Biochemist: This site on a heme peroxidase from Mycobacteriaceae mixes greasy helical side chains and proline-rich loops with exposed arginines. How does a minibinder cover the nonpolar parts while satisfying the polar ones?

The target is MNSEIEQPGEVARVPGDEYPNSLALCMIDAMYVTGARHLTVENIVARYRAFRAGQGGNADRDGVPELLANIAAVGGPYQWAADIGNRRPTSTAKNAPLRAVALAEIAQQFSALGIATAADLRAVAEDDELSAEVQRVWCAIPGQRSGFSWRYLLMLVQPPSLRVAPPDAETA

The starting binder is GTVKDFFANPKQRKRFKKLYKELKKNKKEEVKYELAESSDTSEEAIKDIKADYEEDLKYQIARMFQFMVAEFLKENQ

The two are predicted to dock like this:
């Protein structure tokens, strides 16, 4: 029996890797989204996953504590940049920190705010005051002031329940 | 239809256009970085790098749009 009212059809899934239950991988992806090709981000994620698998862990469930432990185990954020991430800075400004350094710093700040898991961040997103506070912390990172990577981070932690193709930007 | 309502909403259209422009700006900066680090300065290499970033823009737009529509639909349930 079909509906008498026109229903939206099922949307095609957007190709790509998904890790909505790993705040660690989501933060890595969002920190690099404005400084790397998608393939570069995929390779960073793969290296993080390989490192975590070698420790007997599961990167796809890592939160802030595991990310901080990973950065420490590698030897700090500069060594993390060398081994897992890369050495791209957060912006073209002369003294902008490496994205790996900013990642370590924001992970520490999320820890201080009690944000450990993807579920924690989703709960924050439901509270306008908390969301504004965490957004301010994220957007204080040099090169992230526009809020683009923050909104991207929130997208990444969403469960994959609905997807739609975007309109052409030229015709929208 | 709820997706149709998304596109009819001027606030959502403005947000989408702003994010699209920001993504394009970021991709232009990424191209600049890659060209500065590349040892191959041939016209063909430059064209290939730009084409790769244009394709990447499409992927990132699709991921961004997904989030915006999902958020809009959630708020209108």
């Amino acid at each position: 029996m079909n509906s008498e009212i026109e229903q939206p059809g099922e949307v095609a899934r957007v190709p790509g890797d998904e890790y909505p239950n790993s705040l660690a991988l989501c933060m890595i992806d969002a920190m690099y989204v404005t400084g790397a090709r998608h393939l570069t981000v995929e390779n960073i994620v793969a290296r993080y996953r390989a490192f975590r698998a070698g420790q007997g862990g599961n990167a796809d469930r890592d939160g802030v504590p595991e990310l901080l432990a990973n950065i420490a185990a590698v030897g700090g954020p500069y060594q993390w940049a060398a081994d897992i991430g890369n050495r791209r800075p957060t912006s073209t400004a002369k003294n902008a920190p490496l994205r790996a350094v900013a990642l370590a710093e924001i992970a520490q700040q999320f820890s201080a705010l009690g944000i450990a898991t993807a579920a924690d961040l989703r709960a924050v997103a439901e509270d306008d005051e908390l969301s504004a506070e965490v957004q301010r912390v994220w957007c204080a990172i040099p090169g992230q002031r526009s809020g683009f990577s923050w909104r991207y981070l929130l997208m990444l932690v969403q469960p994959p329940s609905l997807r739609v193709a975007p309109p052409d930007a030229e015709t929208a | 239809g709820t997706v149709k309502d998304f596109f009819a909403n001027p606030k959502q259209r403005k947000r989408f256009k702003k994010l699209y422009k920001e993504l394009k700006k970021n991709k232009k900066e990424e191209v600049k970085y890659e060209l500065a680090e590349s040892s191959d300065t041939s016209e063909e290499a430059i064209k290939d790098i730009k084409a790769d970033y244009e394709e990447d823009l499409k992927y990132q737009i699709a991921r961004m749009f997904q989030f915006m529509v999902a958020e809009f639909l959630k708020e209108n349930q």

Structural biologist: Mostly with its second and third helices. All structures and binding effects here are computed predictions, with no measurements behind them.

Biochemist: What does the binder mutation R63K do in the opening round?

Structural biologist: It is expected to make little difference, so Arg63 stays. On helix 3, lysine keeps the hydrogen bond to target Tyr152 and the packing against Tyr152 and Met155. It loses the salt bridge to target Asp29, apparently at little cost.

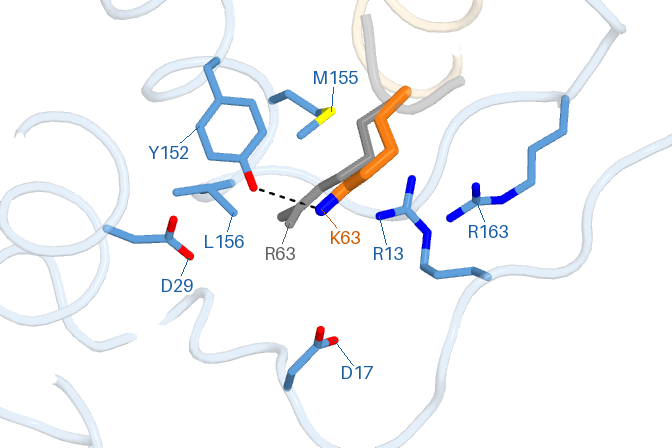
R63K near target Asp29, Tyr152 and Met155, with the old side chain gray, the new one orange and target residues blue. Here and below, any dashes link polar atoms that lie close in one sampled model; only those that persist from model to model count as bonds in the text.

Biochemist: And E22D with Y33F, on helix 2?

Structural biologist: No real change is expected, and neither is kept. The shorter Asp22 lets go of target Ser146 and Phe148. Phe33 lacks the hydroxyl that bonded to the target's Ser91 backbone, but still lies against Arg88, Pro89 and Thr92.

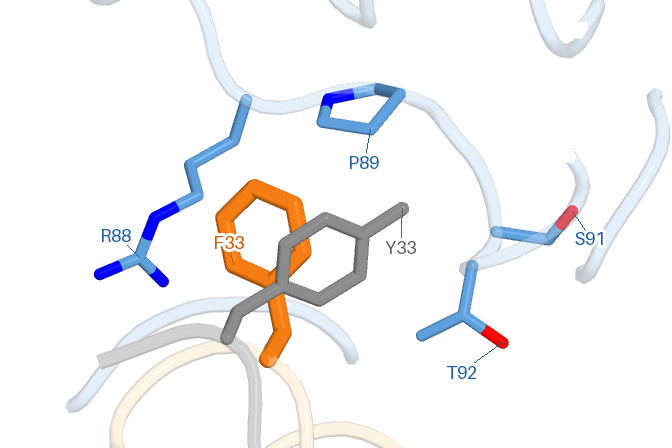
Y33F beside target Arg88, Pro89, Ser91 and Thr92.

Biochemist: What about S38R with D52L?

Structural biologist: The pair is expected to enhance affinity and becomes the running best. Binder position 38, in a loop, makes no steady contact either way. On helix 3, Leu52 gives up aspartate's salt bridge to target Arg37 but still packs against it. Arginine's hydrocarbon stem can suit a nonpolar neighbor, though neither mutation can be credited alone.

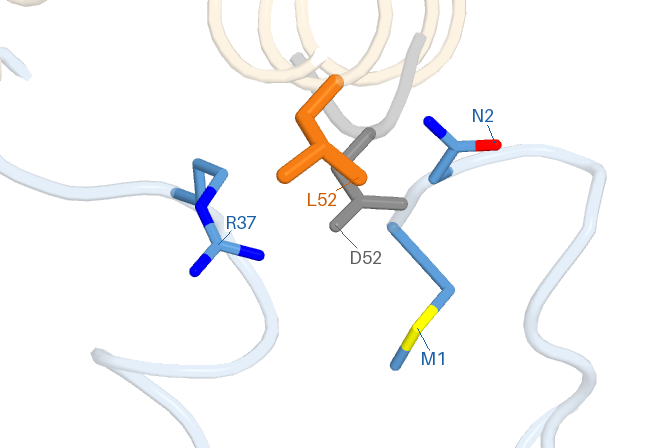
D52L next to target Arg37.

Biochemist: Suppose that leucine grows, with L52Y?

Structural biologist: That is expected to hurt, so Leu52 remains. Leucine rests on target Arg37, whereas the tyrosine variant has no reliable pose. The ring may be too bulky, but that is a guess.

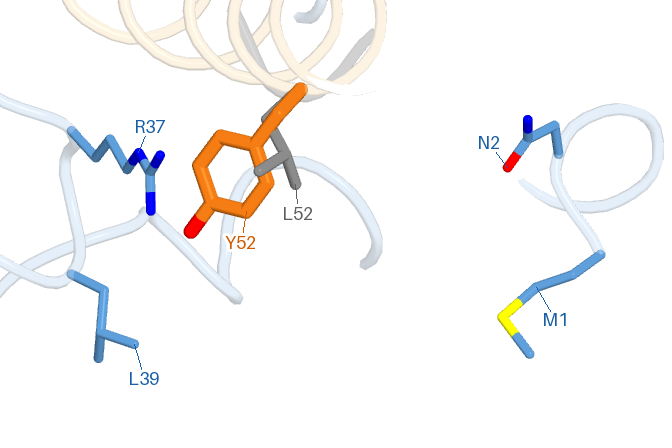
L52Y near target Arg37 and Leu39.

Biochemist: How do Y20V and D56E fare together?

Structural biologist: They are expected to reduce affinity and are dropped. Tyr20, on helix 2, only grazes target Glu170. Asp56, on helix 3, packs against target Arg37 and hydrogen-bonds to both backbone and side chain of His38. A longer acid could spoil that fit, but the new pose is uncertain and either mutation could be responsible.

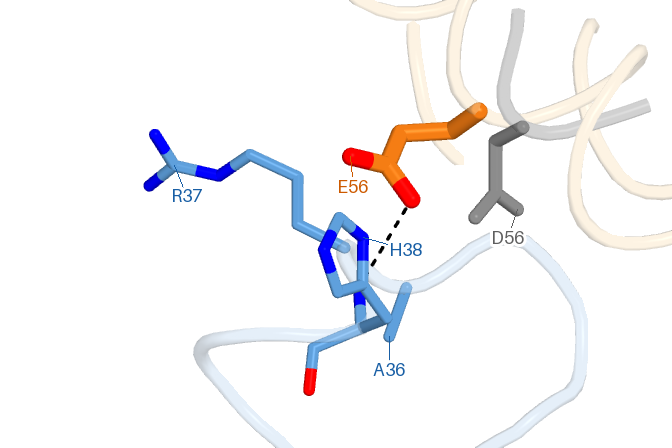
D56E beside target Ala36, Arg37 and His38.

Biochemist: Further along helix 3, what of F67Y with A70Q?

Structural biologist: These are expected to help, and both join the running best. Tyr67 keeps phenylalanine's contact with target Met155 and trades Leu154 for Gln158. Ala70 had no steady partner, while Gln70 reaches target Pro160 and bonds to the Ser161 backbone. Exposed loop backbone suits an amide, although the credit may be shared.

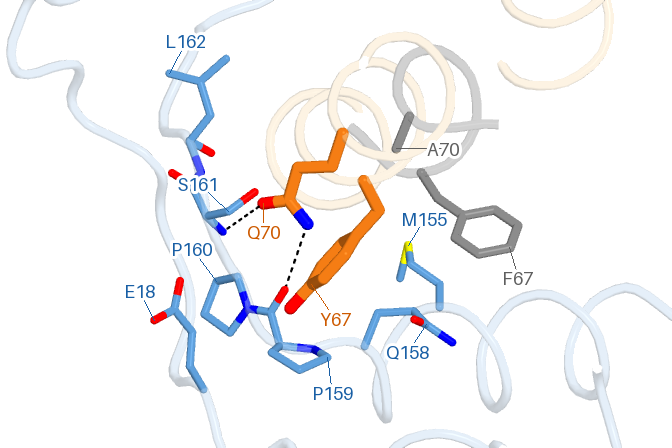
F67Y and A70Q near target Met155, Gln158, Pro160 and Ser161.

Biochemist: And Q60V, on the same helix?

Structural biologist: Valine is expected to enhance affinity and is carried forward. Gln60 hydrogen-bonded to target Tyr152; Val60 instead nestles against Val33, Phe148 and Tyr152. This hydrophobic patch probably prefers a compact nonpolar group. Binder Asn26 and Lys27 also gain bonds to target backbone at Thr34 and Val33, respectively.

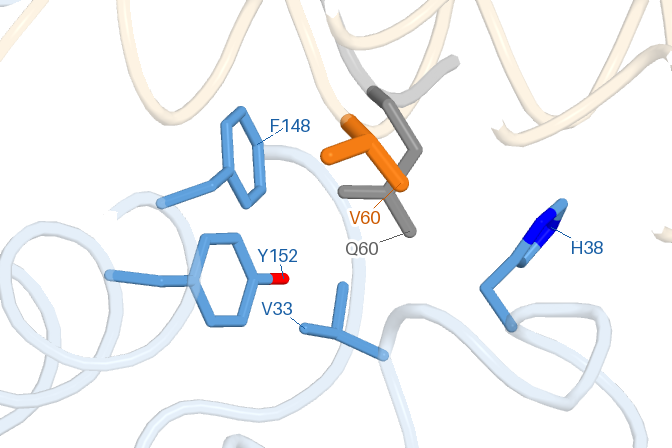
Q60V among target Val33, His38, Phe148 and Tyr152.

Biochemist: What comes of G1M with Q70L?

Structural biologist: A large loss of affinity is expected, and both are discarded. The binder's first residue has no steady contact before or after. Leucine cannot make an amide's hydrogen bonds, but here Gln70 only brushes target Ser161 and Leu162, much as Leu70 does. The contacts don't explain so large a drop.

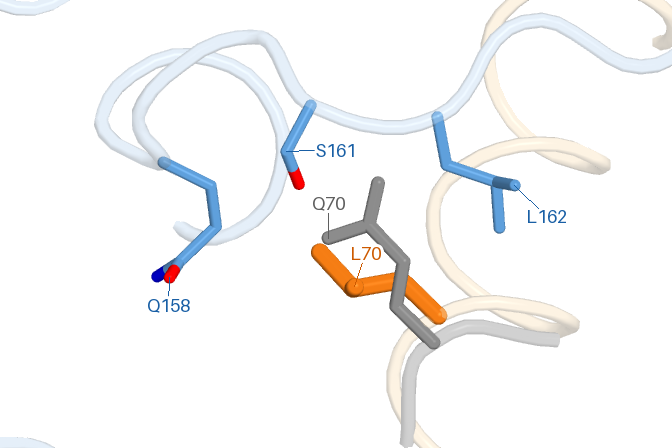
Q70L near target Gln158, Ser161 and Leu162.

Biochemist: What does D56Q do by itself?

Structural biologist: It is expected to hurt badly, so Asp56 stays. The aspartate grips target His38, while the glutamine variant cannot be placed with confidence. Glutamine is longer and neutral. Since the glutamate variant also fared poorly, I suspect length matters, perhaps alongside charge.

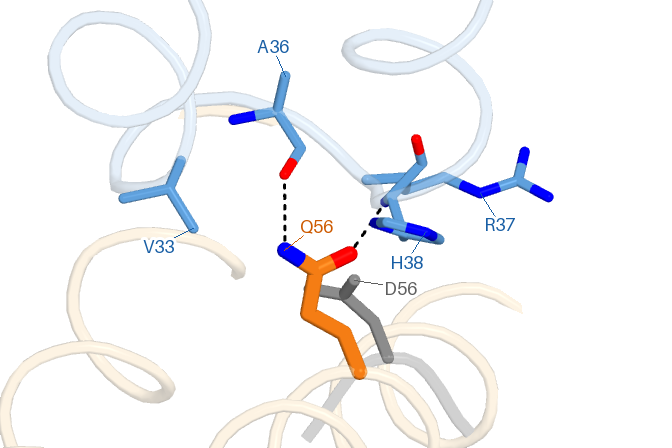
D56Q near target Val33, Arg37 and His38.

Biochemist: And trimming position 52, with L52A?

Structural biologist: Affinity is expected to stay about level, and the running best keeps leucine. Alanine still touches target Arg37, so leucine's extra carbons seem to add little.

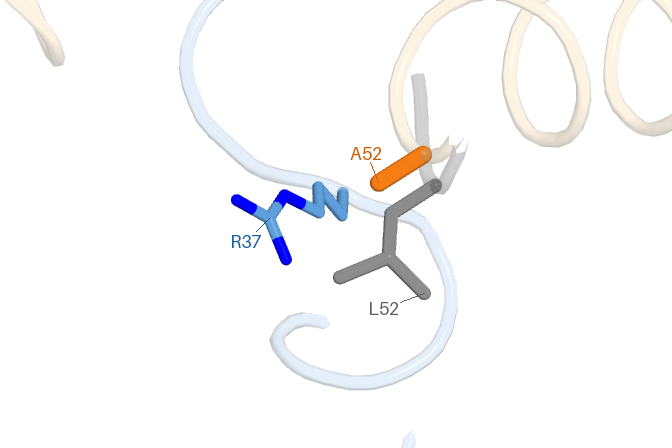
L52A against target Arg37.

Biochemist: How about Y67V with L73A?

Structural biologist: Together they are expected to reduce affinity sharply, and neither survives. Tyr67 spans target Leu154, Met155 and Gln158, but valine reaches only Met155. Ala73, also on helix 3, loses leucine's faint touch on target Leu162. Binder Val60 and Met64 shed packing too. Losing the ring is a plausible cause, though it isn't isolated.

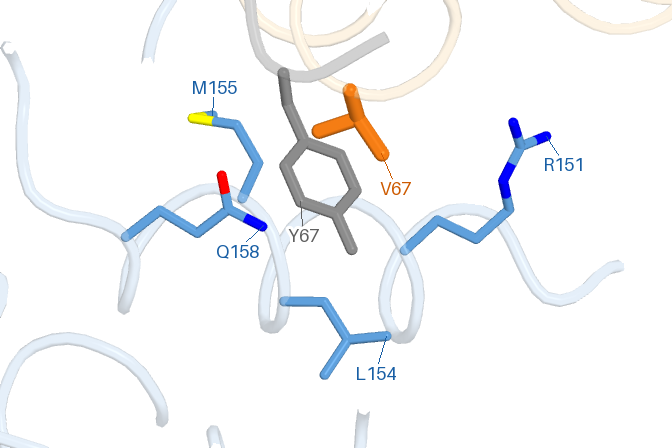
Y67V near target Leu154, Met155 and Gln158.

Biochemist: Back on helix 2, what does R15Y bring?

Structural biologist: It is expected to hurt and is left out. Arg15 had no steady partner, and tyrosine both packs against and hydrogen-bonds to target Arg151. However, binder Asn26 and Glu30 lose their hold on target Thr34. The new contact may come at the expense of seating further along the helix.

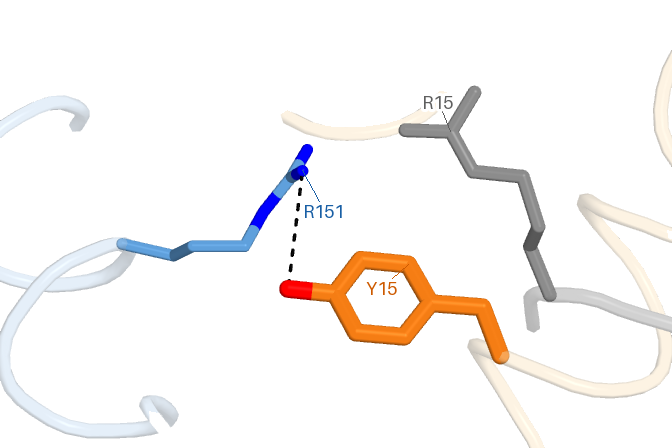
R15Y beside target Arg151.

Biochemist: And F7K, on helix 1?

Structural biologist: Lysine is expected to reduce affinity, so Phe7 is retained. The ring lies against target Pro166, Pro167 and Glu170, while lysine finds no lasting contact. The pose shifts, and binder Val3 leaves target Val164. Prolines offer a nonpolar surface that likely suits an aromatic ring better than a flexible cation.

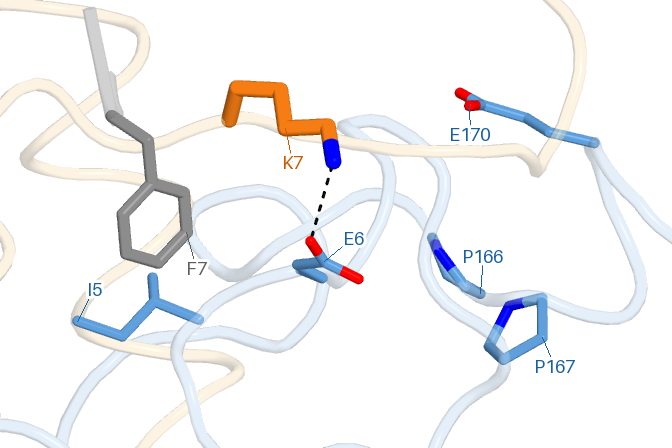
F7K near target Pro166, Pro167 and Glu170.

Biochemist: What happens with M68R, on helix 3?

Structural biologist: It is expected to hurt severely and is rejected. Met68 makes no steady target contact, but arginine puts a positive charge near target Arg151. Repulsion is a reasonable inference, and binder Val3 and Phe16 also lose their packing on target Val164 and Pro166.

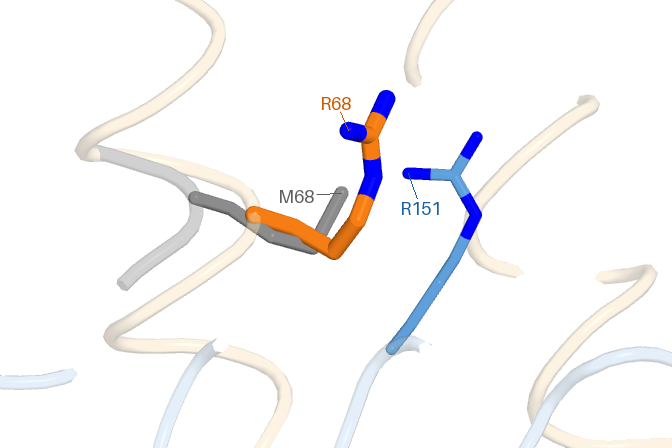
M68R near target Arg151.

Biochemist: And E30N, on helix 2?

Structural biologist: This one is expected to help and enters the running best. Glu30 packed on target Thr34 and Gly35 and formed a salt bridge with Arg88. Asn30 keeps Gly35, hydrogen-bonds to Arg88 and adds a bond to the Thr34 backbone. An amide both donates and accepts, which may suit this loop. Far away, binder Gln66 and Gln70 settle against target Pro160.

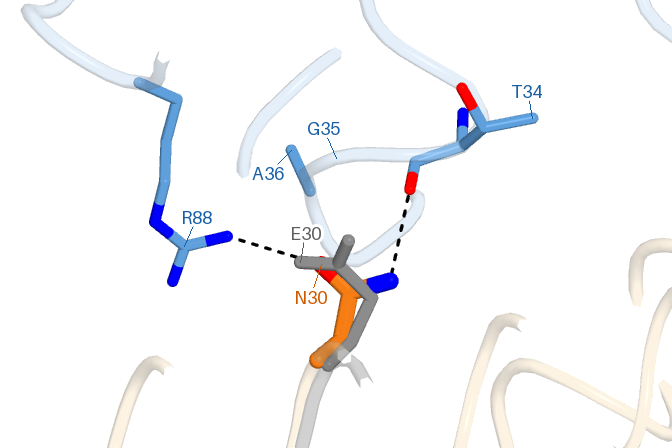
E30N beside target Thr34, Gly35 and Arg88.

Biochemist: Which design is best overall?

Structural biologist: The one carrying E30N, S38R, D52L, Q60V, F67Y and A70Q. Its interface is confidently modelled, and it is expected to bind far better than the start.

Its sequence is GTVKDFFANPKQRKRFKKLYKELKKNKKENVKYELAERSDTSEEAIKDIKALYEEDLKYVIARMFQYMVQEFLKENQ

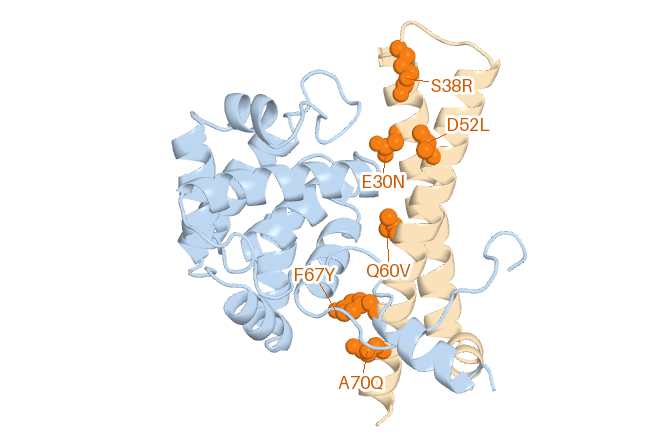
The final complex, with the target pale blue, the binder pale orange and side chains that differ from the start as orange spheres.

Biochemist: So what does this target want from a binder?

Structural biologist: The predictions favor a nonpolar center, with binder Val60 and Met64 around target Phe148 and Tyr152. They favor aromatic rings at binder position 7, against the prolines, and probably at 67, over Met155. The target's loops appear to suit well-placed polar groups: Asp56 at His38, Asn30 at Thr34 and, less certainly, Gln70 at Ser161. Salt bridges from binder positions 30, 52 and 63 look dispensable, and leucine or alanine serves at 52.

They argue against tyrosine at 15 or 52, longer side chains at 56, lysine at 7, and a positive charge at 68 facing target Arg151.